# Reshaping a two-helix minibinder against a fungal GTP-binding protein

The target is a GTP-binding protein from Agaricomycetes, possibly a single domain of it, and the binder has 64 residues.

Target sequence: MAANYSSTQSSSPLNQRPKLNVHRSSSDSVARTKILLLGLRRAGKTSIQQVLFNNLPPKQTFYLETTMRIVKHHVDTVIPLEIWDCPANTTVESLGAPLSQFSTIIFVIDIRDLYNQPISKLVEFIVASYSENPDISLEVFVHKAEKLQEDDKIENFRQIHERVSDRLLDMSPEYEQMQLNFHLTSVYDHSLHEAFSRVLHKLIESLPYLEELLNVFCAVRPDQ

Starting design: SKYTLEELLEILKKQKSYMDKQIKKAEESGGDSSPYYFFVINLKDFYDAIKDLIKLLEKLIKEQ

Here is the predicted structure of the unmutated complex.
């Protein structure tokens, strides 16, 4: 399994274009791209969404309430998004929607949490989503990096990556071909915004209206 | 086609507006050191393309 896990890592020019699963809302002329936001209790999912999109100062994330049901956020970035902030107890079965509807899964793991539970839950969603849509973007935010000193950050990040990869390979050799992107993140520095901007960059490459813009250019070519 | 020229223009203007807002937030919070600047720098090629496409679409709409 090949996975990217460096904040300074440049993407290879050999990337494949993912096929976007786009669902139009009744109120927009452009369908919103669906992103699934998952993680266990206290991994920091809701604080990530609030810091990125609602300018919540990191100090104020202490006061955020635990998410008790799925909350669907409409966010107008460079791509119109629908972000599903899911409770910690959400399972593939309880989600209430097919995973094929989502273009991206962001799974948040607390960097200090090296136990089996978060990795097992992540693997469950990875396998289920890959079965429904092999082109889905799988993004792991190894979060709360500010809680560890540099050497411990590097080691825990590596261990989380290795345990996910090992678990997937134990299930089937075919999962070696999956591309999982691992990001080391914190709300207290630029790393969270950098990680999310890379998620957006990947989604932009597959936007459906890019084809339409190309059709417009072709329609006005001089040889027509 | 699934989109009119006017619809495409409106989509691109909204996208540009988001990027403009991130640049302003970055300027207000530390410039090139701001976390908001990473939205802009990692998406710079798309931002530049959006600006050029807006100009093109405005010209095409005017010439209809």
């Amino acid at each position: 399994m090949a996975a990217n896990y460096s904040s300074t890592q440049s993407s290879s020019p050999l990337n494949q274009r993912p096929k976007l699963n786009v669902h139009r809302s009744s109120s927009d002329s452009v369908a919103r791209t669906k992103i699934l936001l998952l993680g266990l209790r206290r991994a920091g999912k809701t604080s990530i969404q609030q810091v990125l999109f609602n300018n919540l100062p990191p100090k104020q994330t202490f006061y955020l309430e635990t998410t008790m049901r799925i909350v669907k956020h409409h966010v107008d970035t460079v791509i119109p998004l629908e972000i599903w902030d899911c409770p910690a107890n959400t399972t593939v079965e309880s989600l209430g929607a097919p995973l094929s509807q989502f273009s991206t899964i962001i799974f948040v793991i607390d960097i200090r949490d090296l136990y089996n539970q978060p990795i097992s839950k992540l693997v469950e969603f990875i396998v289920a989503s890959y079965s429904e849509n092999p082109d889905i973007s799988l993004e792991v935010f190894v979060h709360k990096a500010e809680k560890l000193q540099e050497d411990d950050k590097i080691e825990n990040f590596r261990q989380i990556h290795e345990r996910v990869s090992d678990r997937l390979l134990d299930m089937s050799p075919e999962y070696e071909q999956m591309q999982l992107n691992f990001h080391l993140t914190s709300v207290y520095d630029h790393s969270l915004h950098e990680a999310f901007s890379r998620v957006l960059h990947k989604l932009i490459e597959s936007l459906p209206y890019l084809e339409e813009l190309l059709n417009v250019f072709c329609a006005v070519r001089p040889d027509q | 086609s699934k989109y009119t020229l006017e619809e495409l223009l409106e989509i691109l203007k909204k996208q540009k507006s988001y990027m403009d807002k991130q640049i302003k937030k970055a300027e207000e919070s530390g410039g090139d050191s701001s976390p908001y600047y990473f939205f802009v720098i990692n998406l710079k090629d798309f931002y530049d393309a959006i600006k050029d496409l807006i100009k093109l679409l405005e010209k095409l709409i005017k010439e209809q």

All structures and outcomes here come from computation, and none has been measured.

The binder lays two helices against the target. Its N-terminal loop meets target Tyr209 and Glu212, while helix 1 runs past target Leu213 and Val30 to the loop holding Val78. There, binder Gln15 hydrogen-bonds to the target's Val78 backbone and Tyr209. Helix 2 follows the target surface from His190 to Ile204, then reaches Phe217 and Val220.

Each variant is compared with the parent sequence, meaning the best design up to that point.

## 1. E10K and F39M

Relative to the starting design, E10K with F39M is predicted to strongly favor complex formation. In helix 1, Glu10 has no stable contact, whereas lysine hydrogen-bonds to target Ser25 and lies against Ser27. In helix 2, Met39 keeps the phenylalanine's contacts with target His193, Phe196 and Ser197 but lets go of Leu200. The lysine's reach or the methionine's flexibility could be responsible. Both replacements are carried forward.

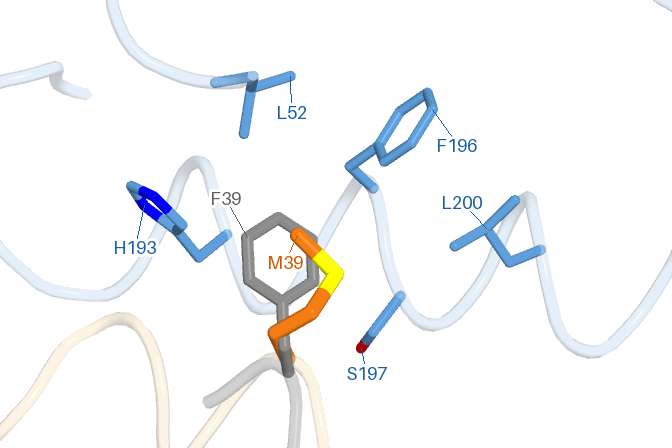
F39M near target His193, Phe196, Ser197 and Leu200, with the old side chain gray, the new one orange and target residues blue. Each close-up shows one of several predicted models, with close polar atoms joined by dashes; some don't hold up in repeat predictions, and the text doesn't count them.

## 2. Y3M and L53W

If Y3M and L53W are introduced, the target is expected to find the binder a looser partner. In the N-terminal loop, Met3 still touches target Glu212 but loses the tyrosine's packing on Tyr209. Trp53 adds target Leu210 to the leucine's partners, Leu213 and Phe217, yet binder Phe46 and Leu56 lose hold of target Val78 and Val220, respectively. The indole may be too bulky, or the aromatic pairing may be missed. The parent sequence stays.

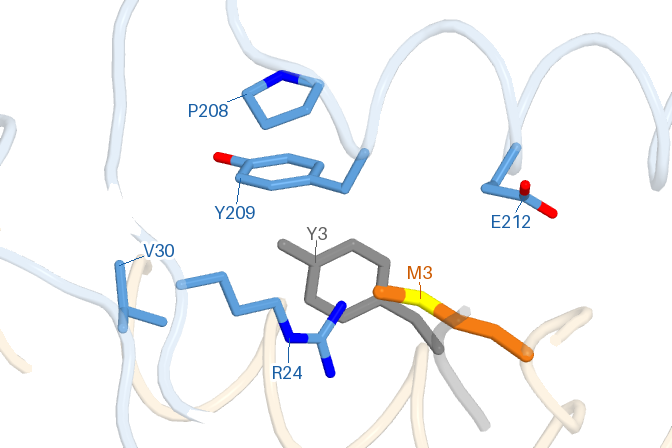
Y3M beside target Pro208, Tyr209 and Glu212.

## 3. P35D

The predicted binding outcome for P35D is a large loss. Pro35, early in helix 2, rests against target His190 and His193. Aspartate finds no lasting partner, and the binder shifts, losing packing on target Tyr209 and Val30. I infer that the histidines prefer a compact nonpolar ring to a carboxylate, although proline may also help set the start of the helix. Proline is retained.

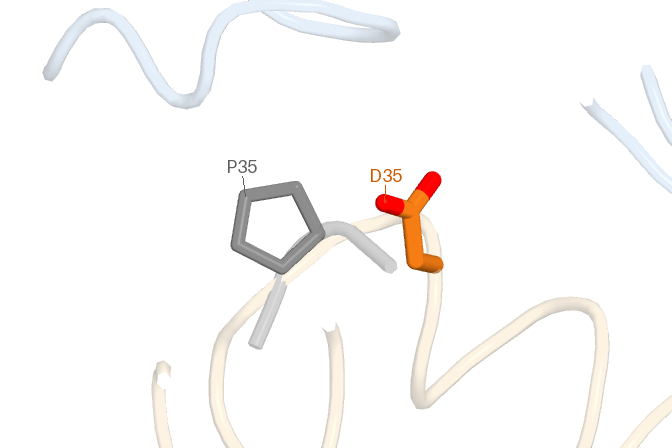
P35D, with the old binder superposed on the new pose and no target residue near enough to draw.

## 4. Y3L, L8Q and K14H

Together, Y3L, L8Q and K14H seem, in the model, to strongly disfavor complex formation. In the parent sequence, Tyr3 contacts target Tyr209 and Glu212, Leu8 contacts Tyr209 and Leu213, and Lys14 only grazes Ser27. The variant cannot be placed reliably, so its contacts are unknown. Removing a ring and putting an amide on the same greasy patch is a plausible cause. None of these replacements is kept.

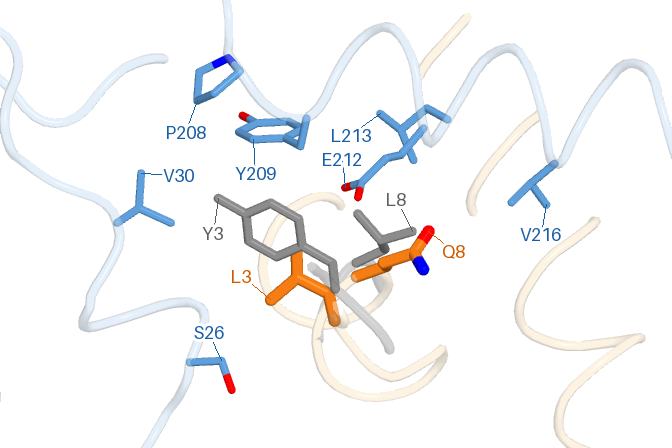
Y3L and L8Q near target Tyr209, Glu212 and Leu213, with the variant superposed on the earlier design's pose.

## 5. L56I

With L56I, the target is predicted to find the binder a tighter partner. Late in helix 2, Leu56 touches target Phe217 and Val220; isoleucine keeps both and adds Val216. Branching nearer the backbone probably fits this hydrophobic surface better. Farther away, binder Asp45 gains a hydrogen bond to target His201, and binder Lys14 forms a salt bridge with target Asp76, though it also approaches the positive Arg32. This variant becomes the parent sequence.

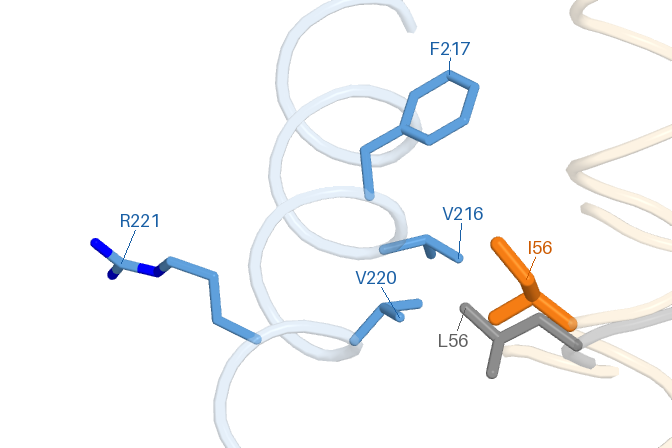
L56I among target Val216, Phe217, Val220 and Arg221.

## 6. M19Q, M39F and L43F

For M19Q, M39F and L43F combined, the computed binding outcome is a loss. Gln19, in helix 1, touches target Val78 as methionine does. Phe39 trades target Ser197 for Phe196 and Leu200. A turn along helix 2, Phe43 adds target Ser197 and Ile204 to the leucine's Val78, Leu200 and His201. The binder moves and its Lys14 salt bridge breaks, so the added bulk may be displacing it. The parent sequence is unchanged.

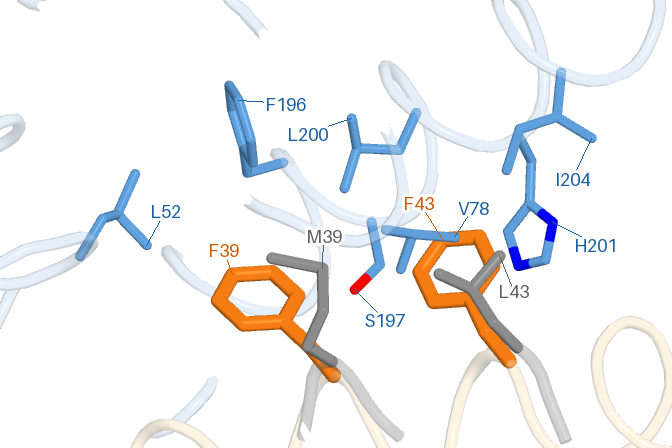
L43F and M39F near target Phe196, Ser197, Leu200 and His201, with the old binder superposed on the new pose.

## 7. M19Q and L43F

Relative to the parent sequence, M19Q with L43F is predicted to disfavor complex formation. Gln19 still meets target Val78, and Phe43 again spreads onto target Ser197 and Ile204. The pose shifts, breaking the salt bridge and pulling binder Ile11 off target Val30. The penalty therefore does not require M39F. Neither replacement is adopted.

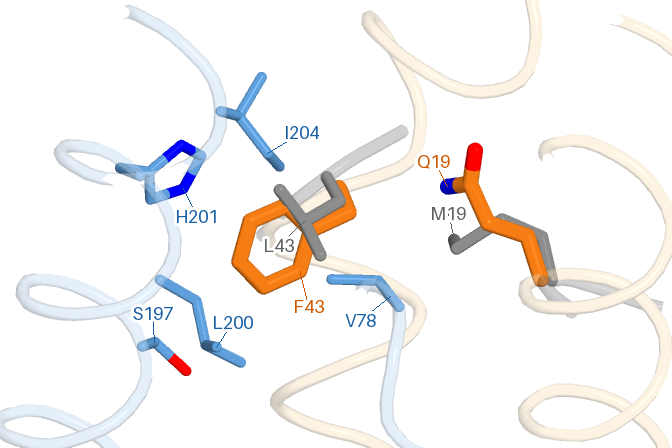
L43F and M19Q near target Val78, Leu200, His201 and Ile204, with the old binder superposed on the new pose.

## 8. Q15R, F38V and L53R

A binder carrying Q15R, F38V and L53R is expected to be a looser partner. Arg15 reaches target Pro80 but gives up the glutamine's hydrogen bonds to Val78 and Tyr209. Val38, in helix 2, preserves the phenylalanine's packing on target His190 and Glu194. Arg53 bonds to the backbone of target Leu214 and leaves Leu213 and Phe217. The binder shifts, and its N-terminal loop loses target Tyr209 and Glu212. I suspect the long, charged arginines, though neither is isolated here. The parent sequence stands.

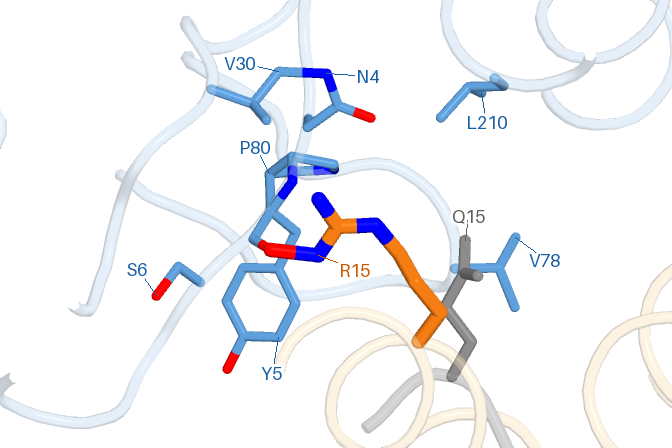
Q15R with target Val30, Val78, Pro80 and Leu210.

## 9. Q15H

The modelled binding outcome for Q15H is a large loss. Histidine preserves the hydrogen bonds to the target's Val78 backbone and Tyr209, but its packing moves from Val78 to Ile79 and Tyr209. The binder's Lys14 salt bridge also disappears. The contacts hardly explain so large an effect; perhaps a rigid ring is awkward against this loop. Glutamine stays.

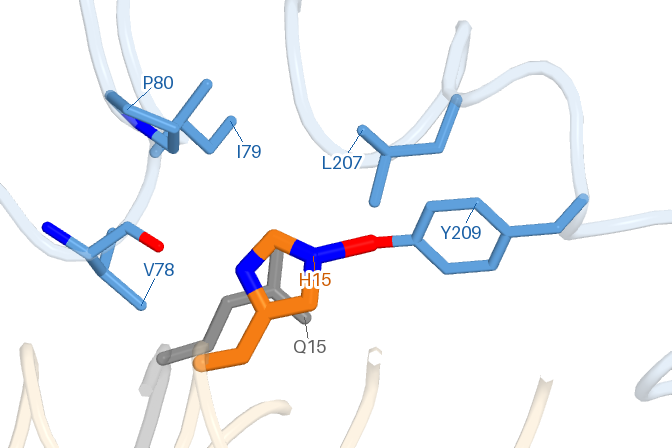
Q15H beside target Val78, Ile79, Pro80 and Tyr209.

## 10. M19Q

On its own, M19Q is predicted to leave complex formation essentially unaffected. Glutamine and methionine are similar in length, and both lean on target Val78. This points to L43F as the likely liability in variant 7, where a larger side chain touches more of the target yet fares worse. The parent sequence keeps methionine.

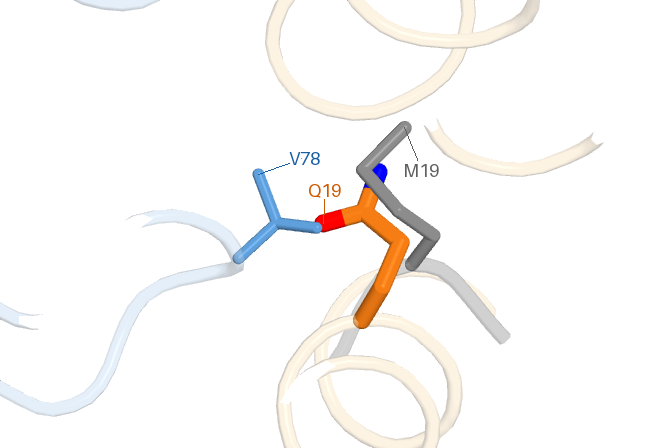
M19Q next to target Val78.

## 11. K14A, Q15S and F38V

If K14A, Q15S and F38V are engineered in, the target is expected to find the binder a tighter partner. Ala14 gives up the salt bridge to target Asp76 but escapes the like charge of Arg32. Ser15 keeps the backbone hydrogen bond and packing at target Val78, dropping the bond to Tyr209. Val38 still covers target His190 and Glu194, while nearby binder Asn42 gains a hydrogen bond to Glu194.

Smaller side chains may let the helices settle more comfortably, although no single replacement can take the credit. The lost salt bridge and Tyr209 bond are evidently dispensable in this combination. All three replacements enter the parent sequence.

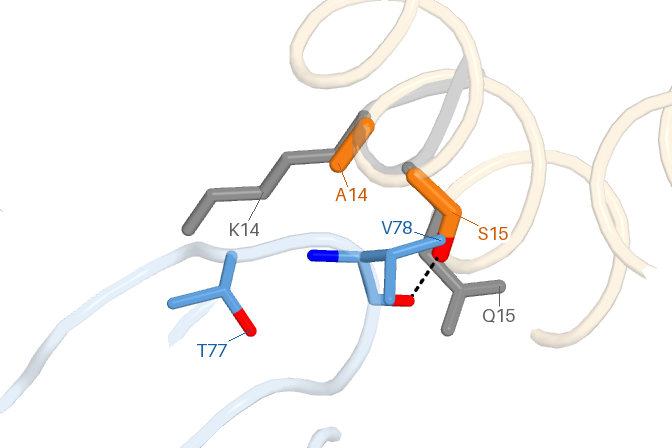
Q15S and K14A near target Thr77 and Val78, with the old binder superposed on the new pose.

## 12. Y36W, L43R and Q64M

The computed binding outcome for Y36W, L43R and Q64M is a large loss. In the parent sequence, Tyr36 lies on target His193, Leu43 lies on Leu200 and His201, and the terminal Gln64 has no steady partner. No trustworthy pose emerges for the variant. Pushing a charge into the leucine's largely nonpolar site is my first suspect, but the tryptophan could contribute. The variant is set aside.

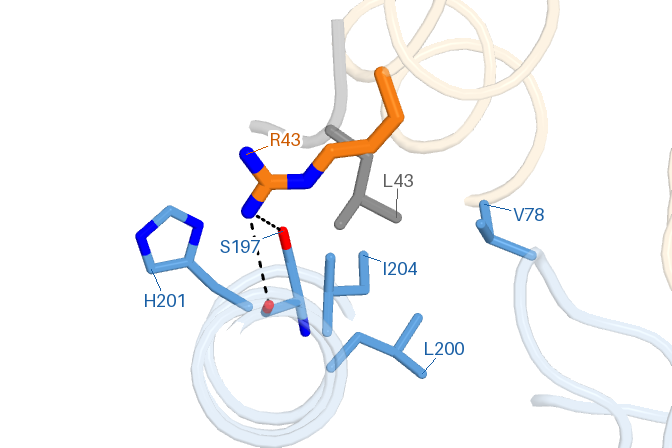
L43R with target Val78, Ser197, Leu200, His201 and Ile204.

## 13. M39F and L43F

Relative to the parent sequence, M39F with L43F is predicted to strongly disfavor complex formation. Phe39 adds target Phe196, and Phe43 adds Val78, Ser197 and Ile204. Their neighbors suffer: binder Val38 leaves target His190, and binder Asn42 loses its bond to target Glu194 and its packing on Ser197. The rings probably crowd this face of helix 2. Neither is kept.

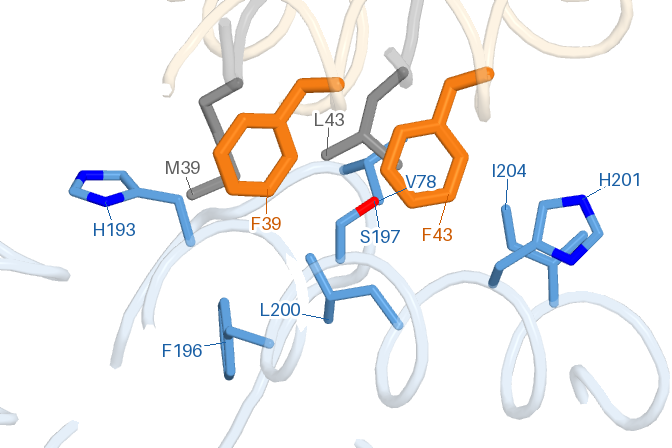
L43F and M39F against target His193, Phe196, Ser197, Leu200 and His201.

## 14. S15R

With S15R, the target is expected to find the binder a much looser partner. Arginine keeps the serine's contacts with target Val78, including the backbone hydrogen bond, and extends to Pro80. Across the binder, however, Phe46 loses target Leu207, and Leu53 and Ile56 lose target Val216. As with histidine, the hydrogen bond apparently cannot make up for an ill-fitting side chain. Serine remains.

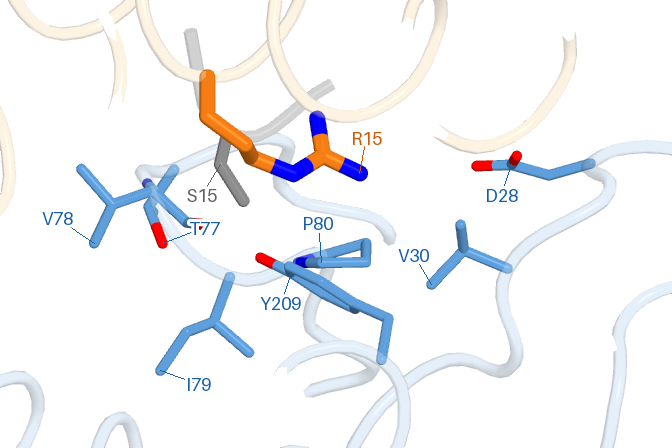
S15R near target Thr77, Val78, Ile79 and Pro80.

## 15. M19Q, M39F and L43F

On the current parent sequence, the predicted binding outcome for M19Q, M39F and L43F is a large loss. Gln19 now only brushes target Val78. The phenylalanines make the same contacts as in variant 13, and binder Val38 and Asn42 again lose target His190 and Glu194, respectively. Crowding remains the likeliest explanation, and the parent sequence is retained.

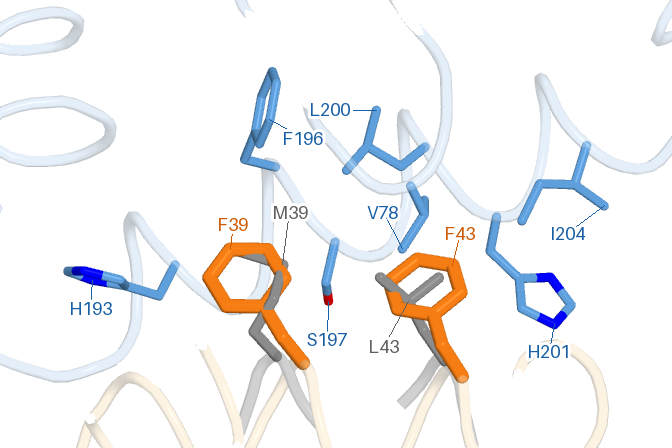
L43F and M39F with target Val78, His193, Phe196, Leu200 and Ile204.

## The final design and what the target prefers

Variant 11 is the best overall, carrying E10K, K14A, Q15S, F38V, F39M and L56I. Its interface is modelled with confidence, and it is predicted to bind far better than the starting design.

Final sequence: SKYTLEELLKILKASKSYMDKQIKKAEESGGDSSPYYVMVINLKDFYDAIKDLIKILEKLIKEQ

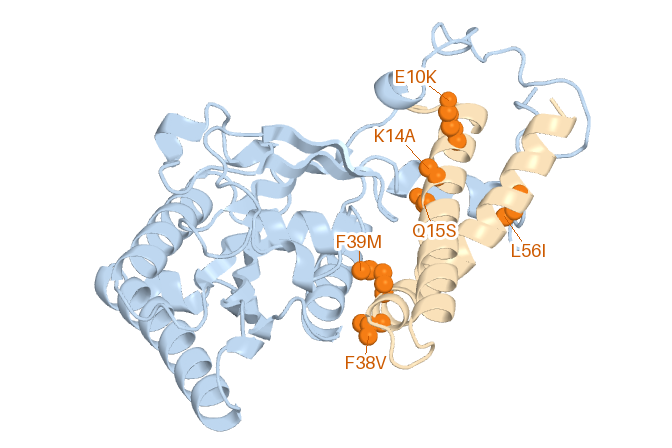
The whole final complex, with the target pale blue, the binder pale orange and side chains that differ from the start as orange spheres.

The predictions favor a modestly sized, mostly nonpolar face on helix 2. Binder Pro35, Tyr36, Val38 and Met39 cover the target from His190 to Ser197, and binder Asn42 hydrogen-bonds to target Glu194 and Ser197. Binder Leu43 suits target Leu200 and His201, with Phe46 lying on target Val78, Ile204 and Leu207. Binder Leu53 and Ile56 supply aliphatic packing around target Val216 and Phe217.

On helix 1, the models favor a slim, neutral side chain at position 15, serine or glutamine, that bonds to the backbone of target Val78. Binder position 19 tolerates methionine or glutamine. Binder Lys10, near target Ser26, and Ala14 arrive in favorable combinations, while binder Tyr3 and Leu8 look worth keeping around target Tyr209 and Glu212.

The predictions argue against aspartate at binder position 35 and histidine or arginine at 15. They also disfavor phenylalanine or arginine at 43 and tryptophan or arginine at 53, though those appear only alongside other replacements. On this surface, a side chain that lets its neighbors stay seated seems to matter more than one that reaches extra target residues.